# Nanobody edits against a LytTR-type domain

The target is an HTH LytTR-type domain-containing protein from Burkholderiales.

Target sequence: MQRLHGTISPAQAASNAPIRILQASVGNQLHMVPVQDVVYFEAADKYVRVLTANHEYLLRTPLKELLLQLDAQEFWQIHRGTVVRSGSIAQTQRDDTGRLTLTLRERPEKLAVSRLYASRFKPM

Starting nanobody, numbered sequentially along its chain: QLQLVESGGGLVQAGGSMRLSCAASGSISGYLMGWHRQAPGKQRELVAAIFGSGTGYDDSVKGRFTISRDNTKNTVYLQMNSLKVEDTAVYYCARIKTKFSEETYWGQGTQVTVSS

Structure prediction before any mutation:
């Protein structure tokens, strides 16, 4: 088996690597937000809300397009409009209505998981 | 039960400036707040939004309008500079629906009229 010189470029494969930095508008400034700092994303109107432990940002990139650029093992869709970083999930539980909810390591709010996205939350 | 009251609208000449205020009857901290506008015969459109330190603007107002807030006064502001006749509309303050705010709350609106 022979390898051919220059016919396949590893750089072309690397161009599909997940993004590492979000660029978010704050007034007239552009803030560089490491994706590992994100707890979750939520679509709201024509923006995506970005929540970190201590800060909040808005992006114009649609959530569906953003999800394609994120590491799928690290960022999980839990609702049509919500994507959570898996490392931020502390535990799951059922609420009073029987819906699966997540508690978060870095934030006090709980996130609901729609039935469509609930199948990944099972014991190993 | 959240109430939003806009003020600061009126008549202004093209090229002028105006500042709108939106007083909320409850906390706005942690919520997505926005200014929408509706010109005659057009749909209501979101022109500026603020969430924490994050801001977003419609392209038609970017660089001319600035959204801000004062959480201690539960007030959102819209500074409008370099006003154009096409900015004429009723401007509405809103607390915008999210997963943690099940409904959008609207103010009654304030008229902004830009004359040539």
């Amino acid at each position: 088996m022979q390898r051919l010189h220059g016919t396949i470029s590893p750089a072309q494969a690397a161009s599909n690597a997940p993004i590492r930095i979000l660029q978010a508008s704050v007034g007239n400034q552009l803030h560089m937000v490491p994706v590992q700092d994100v707890v979750y994303f939520e679509a709201a109107d024509k923006y995506v809300r970005v929540l970190t432990a201590n800060h909040e940002y808005l992006l114009r990139t649609p959530l569906k397009e953003l999800l394609l650029q994120l590491d799928a093992q690290e960022f999980w869709q839990i609702h049509r409009g919500t994507v959570v970083r898996s490392g931020s999930i502390a535990q799951t539980q059922r609420d009073d209505t029987g819906r699966l909810t997540l508690t978060l390591r870095e934030r006090p709010e709980k996130l609901a998981v729609s039935r469509l996205y609930a199948s990944r939350f099972k014991p190993m | 039960q959240l109430q939003l009251v806009e003020s600061g609208g009126g008549l202004v000449q093209a090229g002028g400036s105006m500042r709108l205020s939106c007083a909320a009857s409850g906390s706005i901290s942690g919520y997505l707040m926005g200014w929408h506008r509706q010109a005659p015969g057009k749909q209501r459109e979101l022109v500026a939004a603020i969430f924490g330190s994050g801001t977003g603007y419609d392209d038609s107002v970017k660089g001319r309008f600035t959204i801000s807030r004062d959480n201690t006064k539960n007030t959102v502001y819209l500074q409008m500079n370099s006003l154009k006749v096409e900015d004429t509309a009723v401007y509405y303050c809103a607390r915008i629906k999210t997963k943690f705010s099940e409904e959008t709350y609207w103010g009654q609106g304030t008229q902004v009229t830009v004359s040539s």

Every structure and outcome here is a computed prediction, and nothing has been measured in a lab.

## 1. What happens with G54→K and T98→Y in the nanobody?

The pair is predicted to be strongly deleterious. In the starting binder, G54 in CDR2 makes a backbone-to-backbone hydrogen bond with target E56, and T98 in CDR3 rests against target A44 and R49. The candidate has no reliable placement on the target. The larger side chains may not fit, but neither edit can be blamed separately.

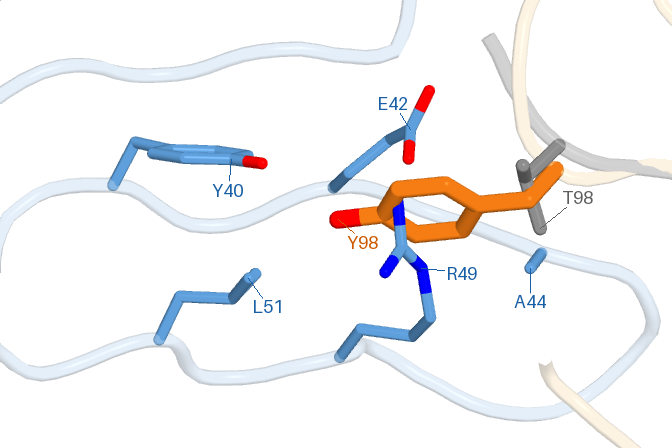
T98→Y is overlaid on the earlier pose, with the old side chain gray, the new one orange and target residues, including A44 and R49, blue. Dashes in these pictures mark polar contacts in a single prediction; the text follows the consensus of the predictions, so the two can differ.

## 2. How do G52→I and T55→V fare together?

They are expected to hurt badly. Binder G52 grazes target E56, while binder T55 hydrogen-bonds to the backbones of target S25 and G27. With both CDR2 edits, no convincing complex forms. Valine lacks threonine's hydroxyl and isoleucine restricts the backbone more than glycine does, so either could contribute.

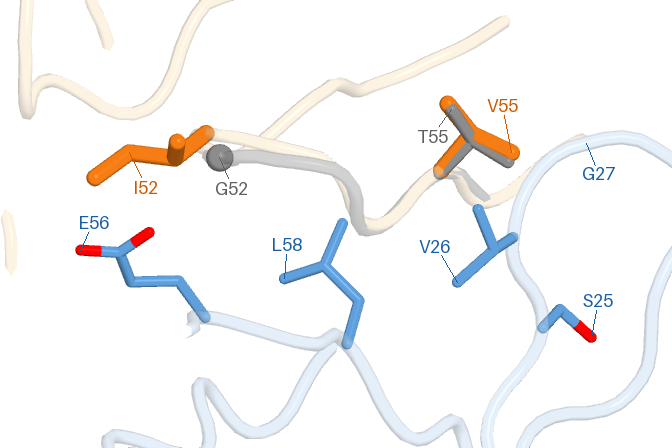
G52→I and T55→V are overlaid on the earlier pose near target S25, G27 and E56.

## 3. What does G56→M do?

This candidate is far inferior by the score, so the starting design remains the best so far. Binder G56 in CDR2 lightly contacts target Y47 and L58. Methionine leaves the binding arrangement uncertain, perhaps because there is little room for a long side chain.

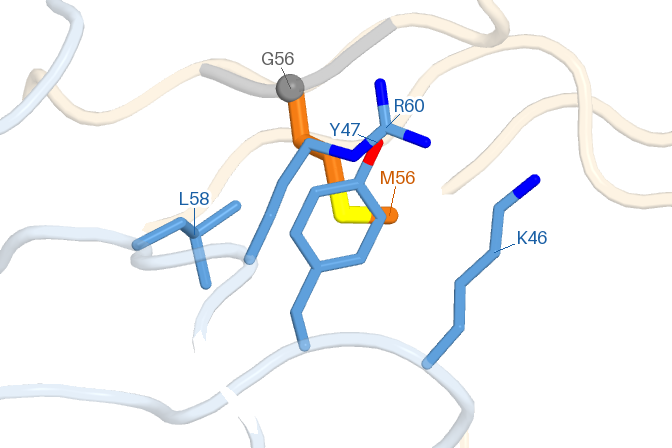
G56→M is overlaid on the earlier pose beside target Y47, L58 and R60.

## 4. What comes of pairing Y57→M with F100→R?

The pair is predicted to improve binding greatly, and both edits are carried forward. Binder position 57 in CDR2 hydrogen-bonds to target Y47 and R60 through its backbone, and methionine keeps those bonds. In CDR3, binder F100 lies against target Y40 and L111, whereas R100 finds no lasting partner.

Binder K99 also loses its backbone bond to target E42 and its packing against target E42 and H79. The contacts therefore do not explain the gain, and neither edit can take the credit alone.

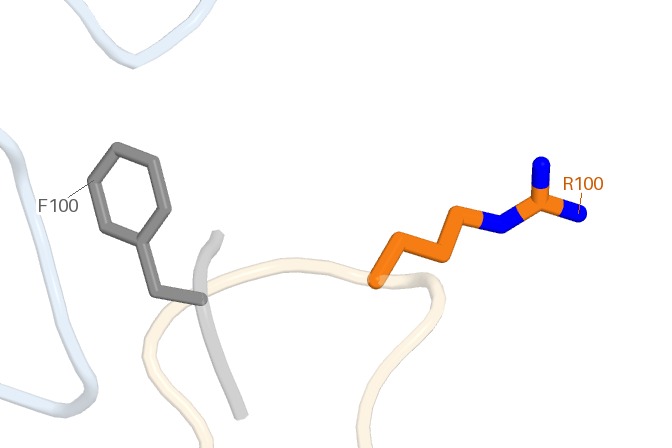
F100→R is shown with the old binder overlaid on the new pose and no target residue close enough to draw.

## 5. What if G56→D accompanies M57→Y?

The combination is expected to reduce affinity relative to the best design so far. Unlike glycine, binder D56 packs against and hydrogen-bonds to target Y47, and forms a salt bridge with target R60. The restored binder Y57 keeps the backbone bond to target R60 but loses the one to Y47.

Elsewhere, binder L46 and D58 lose their hydrogen bond and salt bridge to target K46. CDR3 gains contacts with target D45 and E42, but binder K99 nears the like-charged target R80. These costs may outweigh the gains.

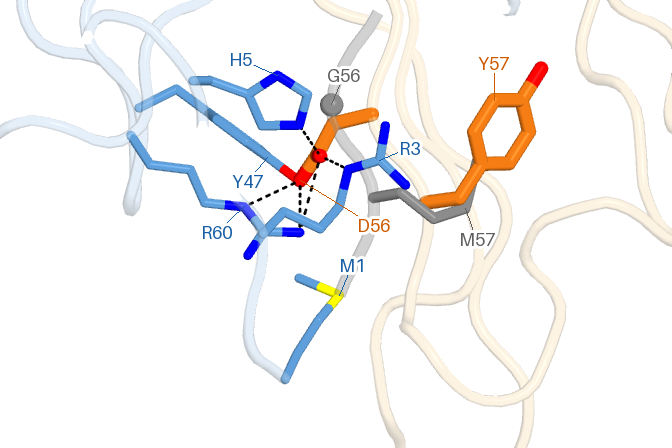
G56→D and M57→Y appear with target residues including Y47 and R60.

## 6. How does I96→S affect the design?

It is predicted to be deleterious. In the best design so far, binder I96 in CDR3 only brushes target D45. Serine hydrogen-bonds to that aspartate, but binder T98 loses its packing against target A44. Isoleucine may support the loop's shape in a way that matters more than the added bond.

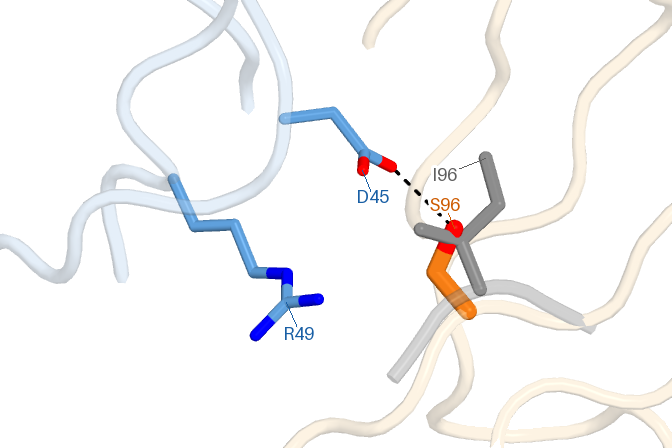
I96→S is shown beside target D45 and R49.

## 7. What is the effect of G52→K?

It is predicted to impair binding severely. Binder G52 sits beside target E56, so lysine could in principle form a salt bridge, yet the candidate cannot be placed reliably. CDR2 may need glycine's small size or backbone freedom here.

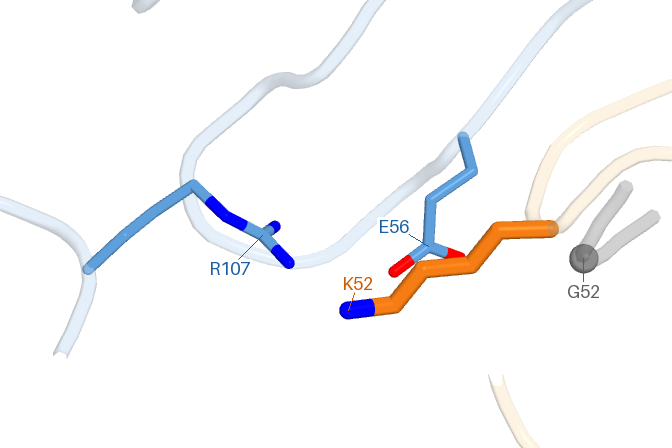
G52→K is overlaid on the earlier pose near target E56 and R107.

## 8. Where does S53→R leave the design?

It is expected to enhance affinity, and this candidate becomes the best design so far. Binder S53 in CDR2 only skims target S25, V26, G27 and E56. Arginine packs against target V26, H31, H55 and Y57, hydrogen-bonds to H55, and makes a backbone-to-backbone bond with E56. Its long chain and flat, polar tip seem to suit this largely aromatic patch.

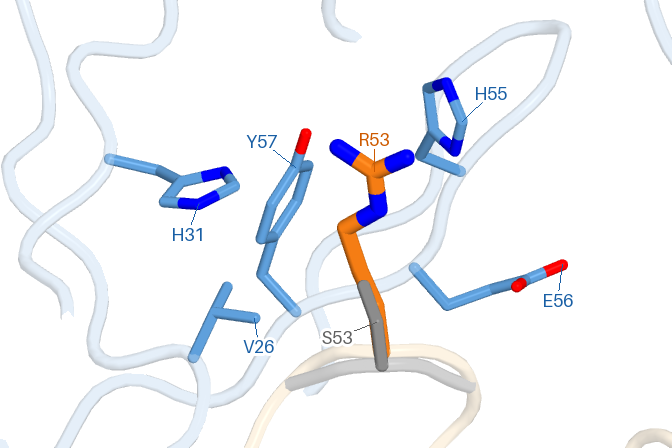
S53→R is shown among target V26, H31, H55, E56 and Y57.

## 9. How does G52→H compare?

It is far inferior by the score. The light contact between binder G52 and target E56 gives way to a complex with no dependable arrangement. A ring seems no easier to accommodate here than lysine's flexible chain.

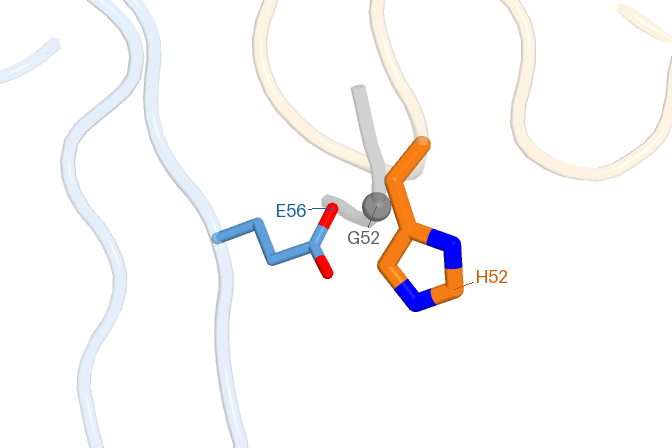
G52→H appears next to target E56.

## 10. What follows from F51→I and K97→A?

Together they are expected to reduce affinity sharply. Binder F51 in CDR2 spans target R49, L51, E56 and L58, while isoleucine no longer reaches L51. In CDR3, alanine gives up binder K97's faint contact with target A44. Binder R53 also loses its packing against target H31 and its backbone bond with E56. Losing the broad aromatic ring is a plausible cause, though neither edit is tested alone.

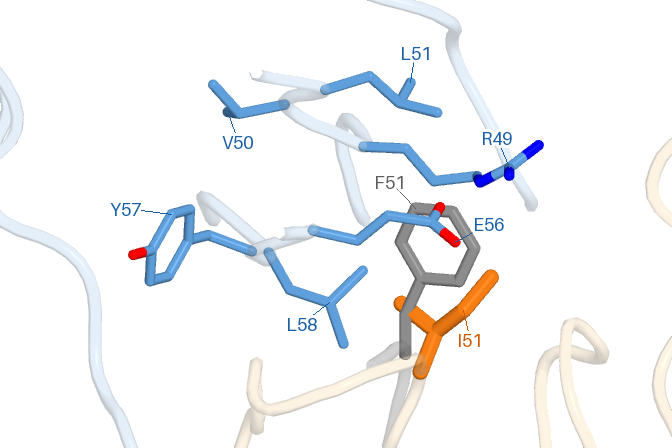
F51→I is shown against target residues including R49, L51, E56 and L58.

## 11. What does E102→P change?

It is predicted to be beneficial and joins the best design so far. Neither glutamate nor proline at this CDR3 position makes a lasting target contact. Nearby, however, binder K99 regains its packing against target E42 and H79, and binder R100 forms a salt bridge with E42. Proline may steady the loop, or removing a negative charge may free these basic neighbours to engage the target.

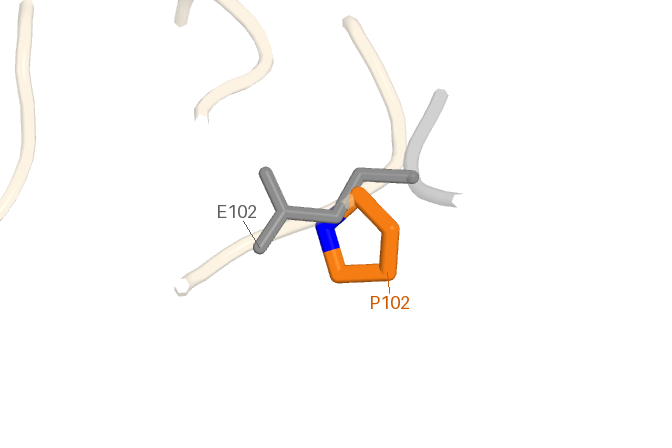
E102→P is shown with no target residue near enough to draw.

## 12. How does G56→M behave in the current design?

It is expected to hurt, though by a smaller margin than in the starting design. This time methionine settles against target Y47, L58, L59 and R60, covering more surface than glycine. But binder M57 loses its backbone bond to target Y47, and binder D59 loses its salt bridge with target R60. The added bulk appears to displace useful polar contacts.

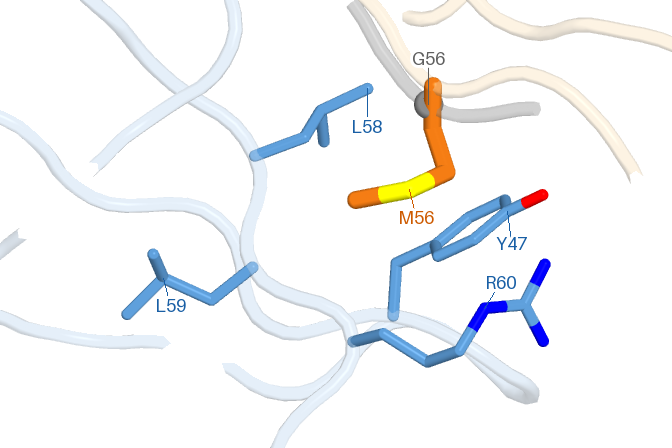
G56→M appears with target Y47, L58, L59 and R60.

## 13. What is the result of T98→S?

Binding is predicted to be impaired. Binder T98 fits against target A44 and R49, which serine hardly reaches, and binder R100 loses a hydrogen bond to the backbone of target K110. Since serine retains the hydroxyl, threonine's methyl group probably provides the useful packing.

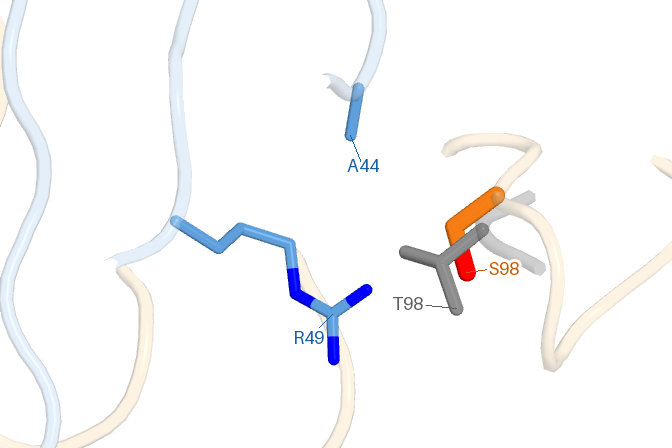
T98→S is shown beside target A44 and R49.

## 14. What about R53→G with G54→A?

This pair is predicted to be highly deleterious, and no trustworthy complex emerges. One edit removes the binder arginine that covers target V26, H31, H55 and Y57. The other adds a methyl group where the binder backbone bonds to target E56. Either could account for the result.

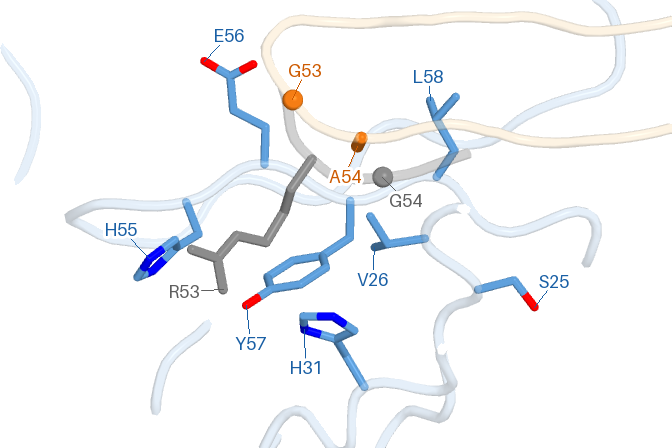
R53→G and G54→A appear with target residues including V26, H31, H55, E56 and Y57.

## 15. How does G54→L fare on its own?

It is expected to hurt greatly. Binder G54 bonds backbone to backbone with target E56, whereas the leucine candidate has no well-defined position on the target. This single edit suggests that the close approach of the backbones needs glycine, consistent with the pairs containing lysine or alanine here.

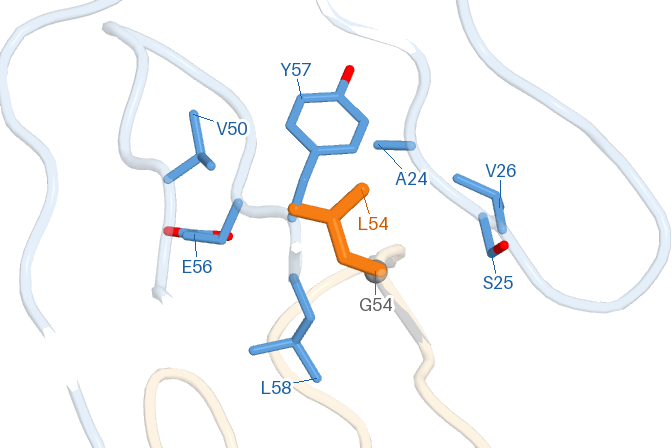
G54→L is overlaid on the earlier pose near target residues including S25, E56 and L58.

## 16. What happens with G52→N?

By the score, this candidate is far inferior to the best design so far. Binder G52 has only a glancing contact with target E56, yet even asparagine leaves the complex unresolved. Every replacement tried here fares similarly, which suggests a requirement of loop shape.

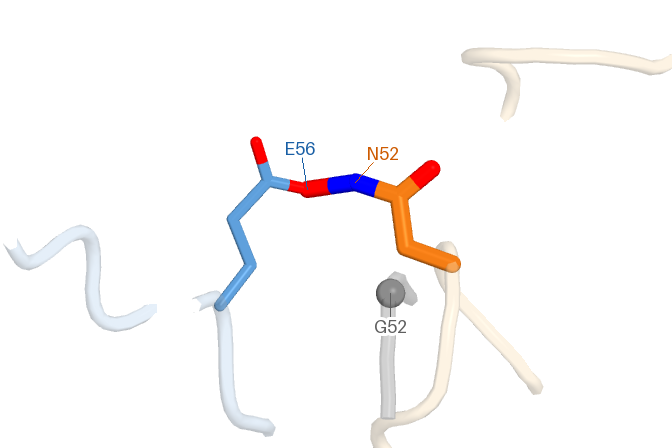
G52→N is shown next to target E56.

## Which design ranks highest, and what does this target want?

The best design overall is candidate 11, which carries S53→R, Y57→M, F100→R and E102→P. It is far superior to the start by the score, and its interface is predicted with confidence.

Final sequence: QLQLVESGGGLVQAGGSMRLSCAASGSISGYLMGWHRQAPGKQRELVAAIFGRGTGMDDSVKGRFTISRDNTKNTVYLQMNSLKVEDTAVYYCARIKTKRSPETYWGQGTQVTVSS

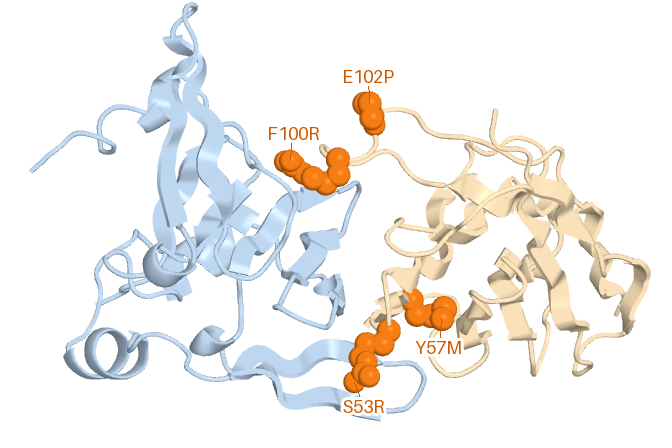
The whole final complex shows the target in pale blue, the binder in pale orange and the side chains that differ from the start as orange spheres.

The predictions favor a CDR2 that lies close against the target's strands. Binder G54 and T55 bond to the backbones of target E56 and S25, aromatic F51 covers the surface around target L51 and L58, and a long arginine at binder position 53 reaches target V26, H31, H55 and Y57. Acidic binder D58 and D59 pair with target K46 and R60. Binder L32, L46 and A49 add nonpolar packing, though neither they nor the two aspartates are tested by edits.

In the binder's CDR3, the predictions favor isoleucine over serine at 96, threonine over serine at 98, and proline over glutamate at 102, with basic K99 and R100 meeting target E42. Binder M57 and R100 are supported only as a pair.

Above all, the predictions favor keeping binder glycines 52, 54 and 56. They also argue against trimming side chains that already pack well, and against adding contacts at the expense of the existing bonds to target K46, Y47 and R60.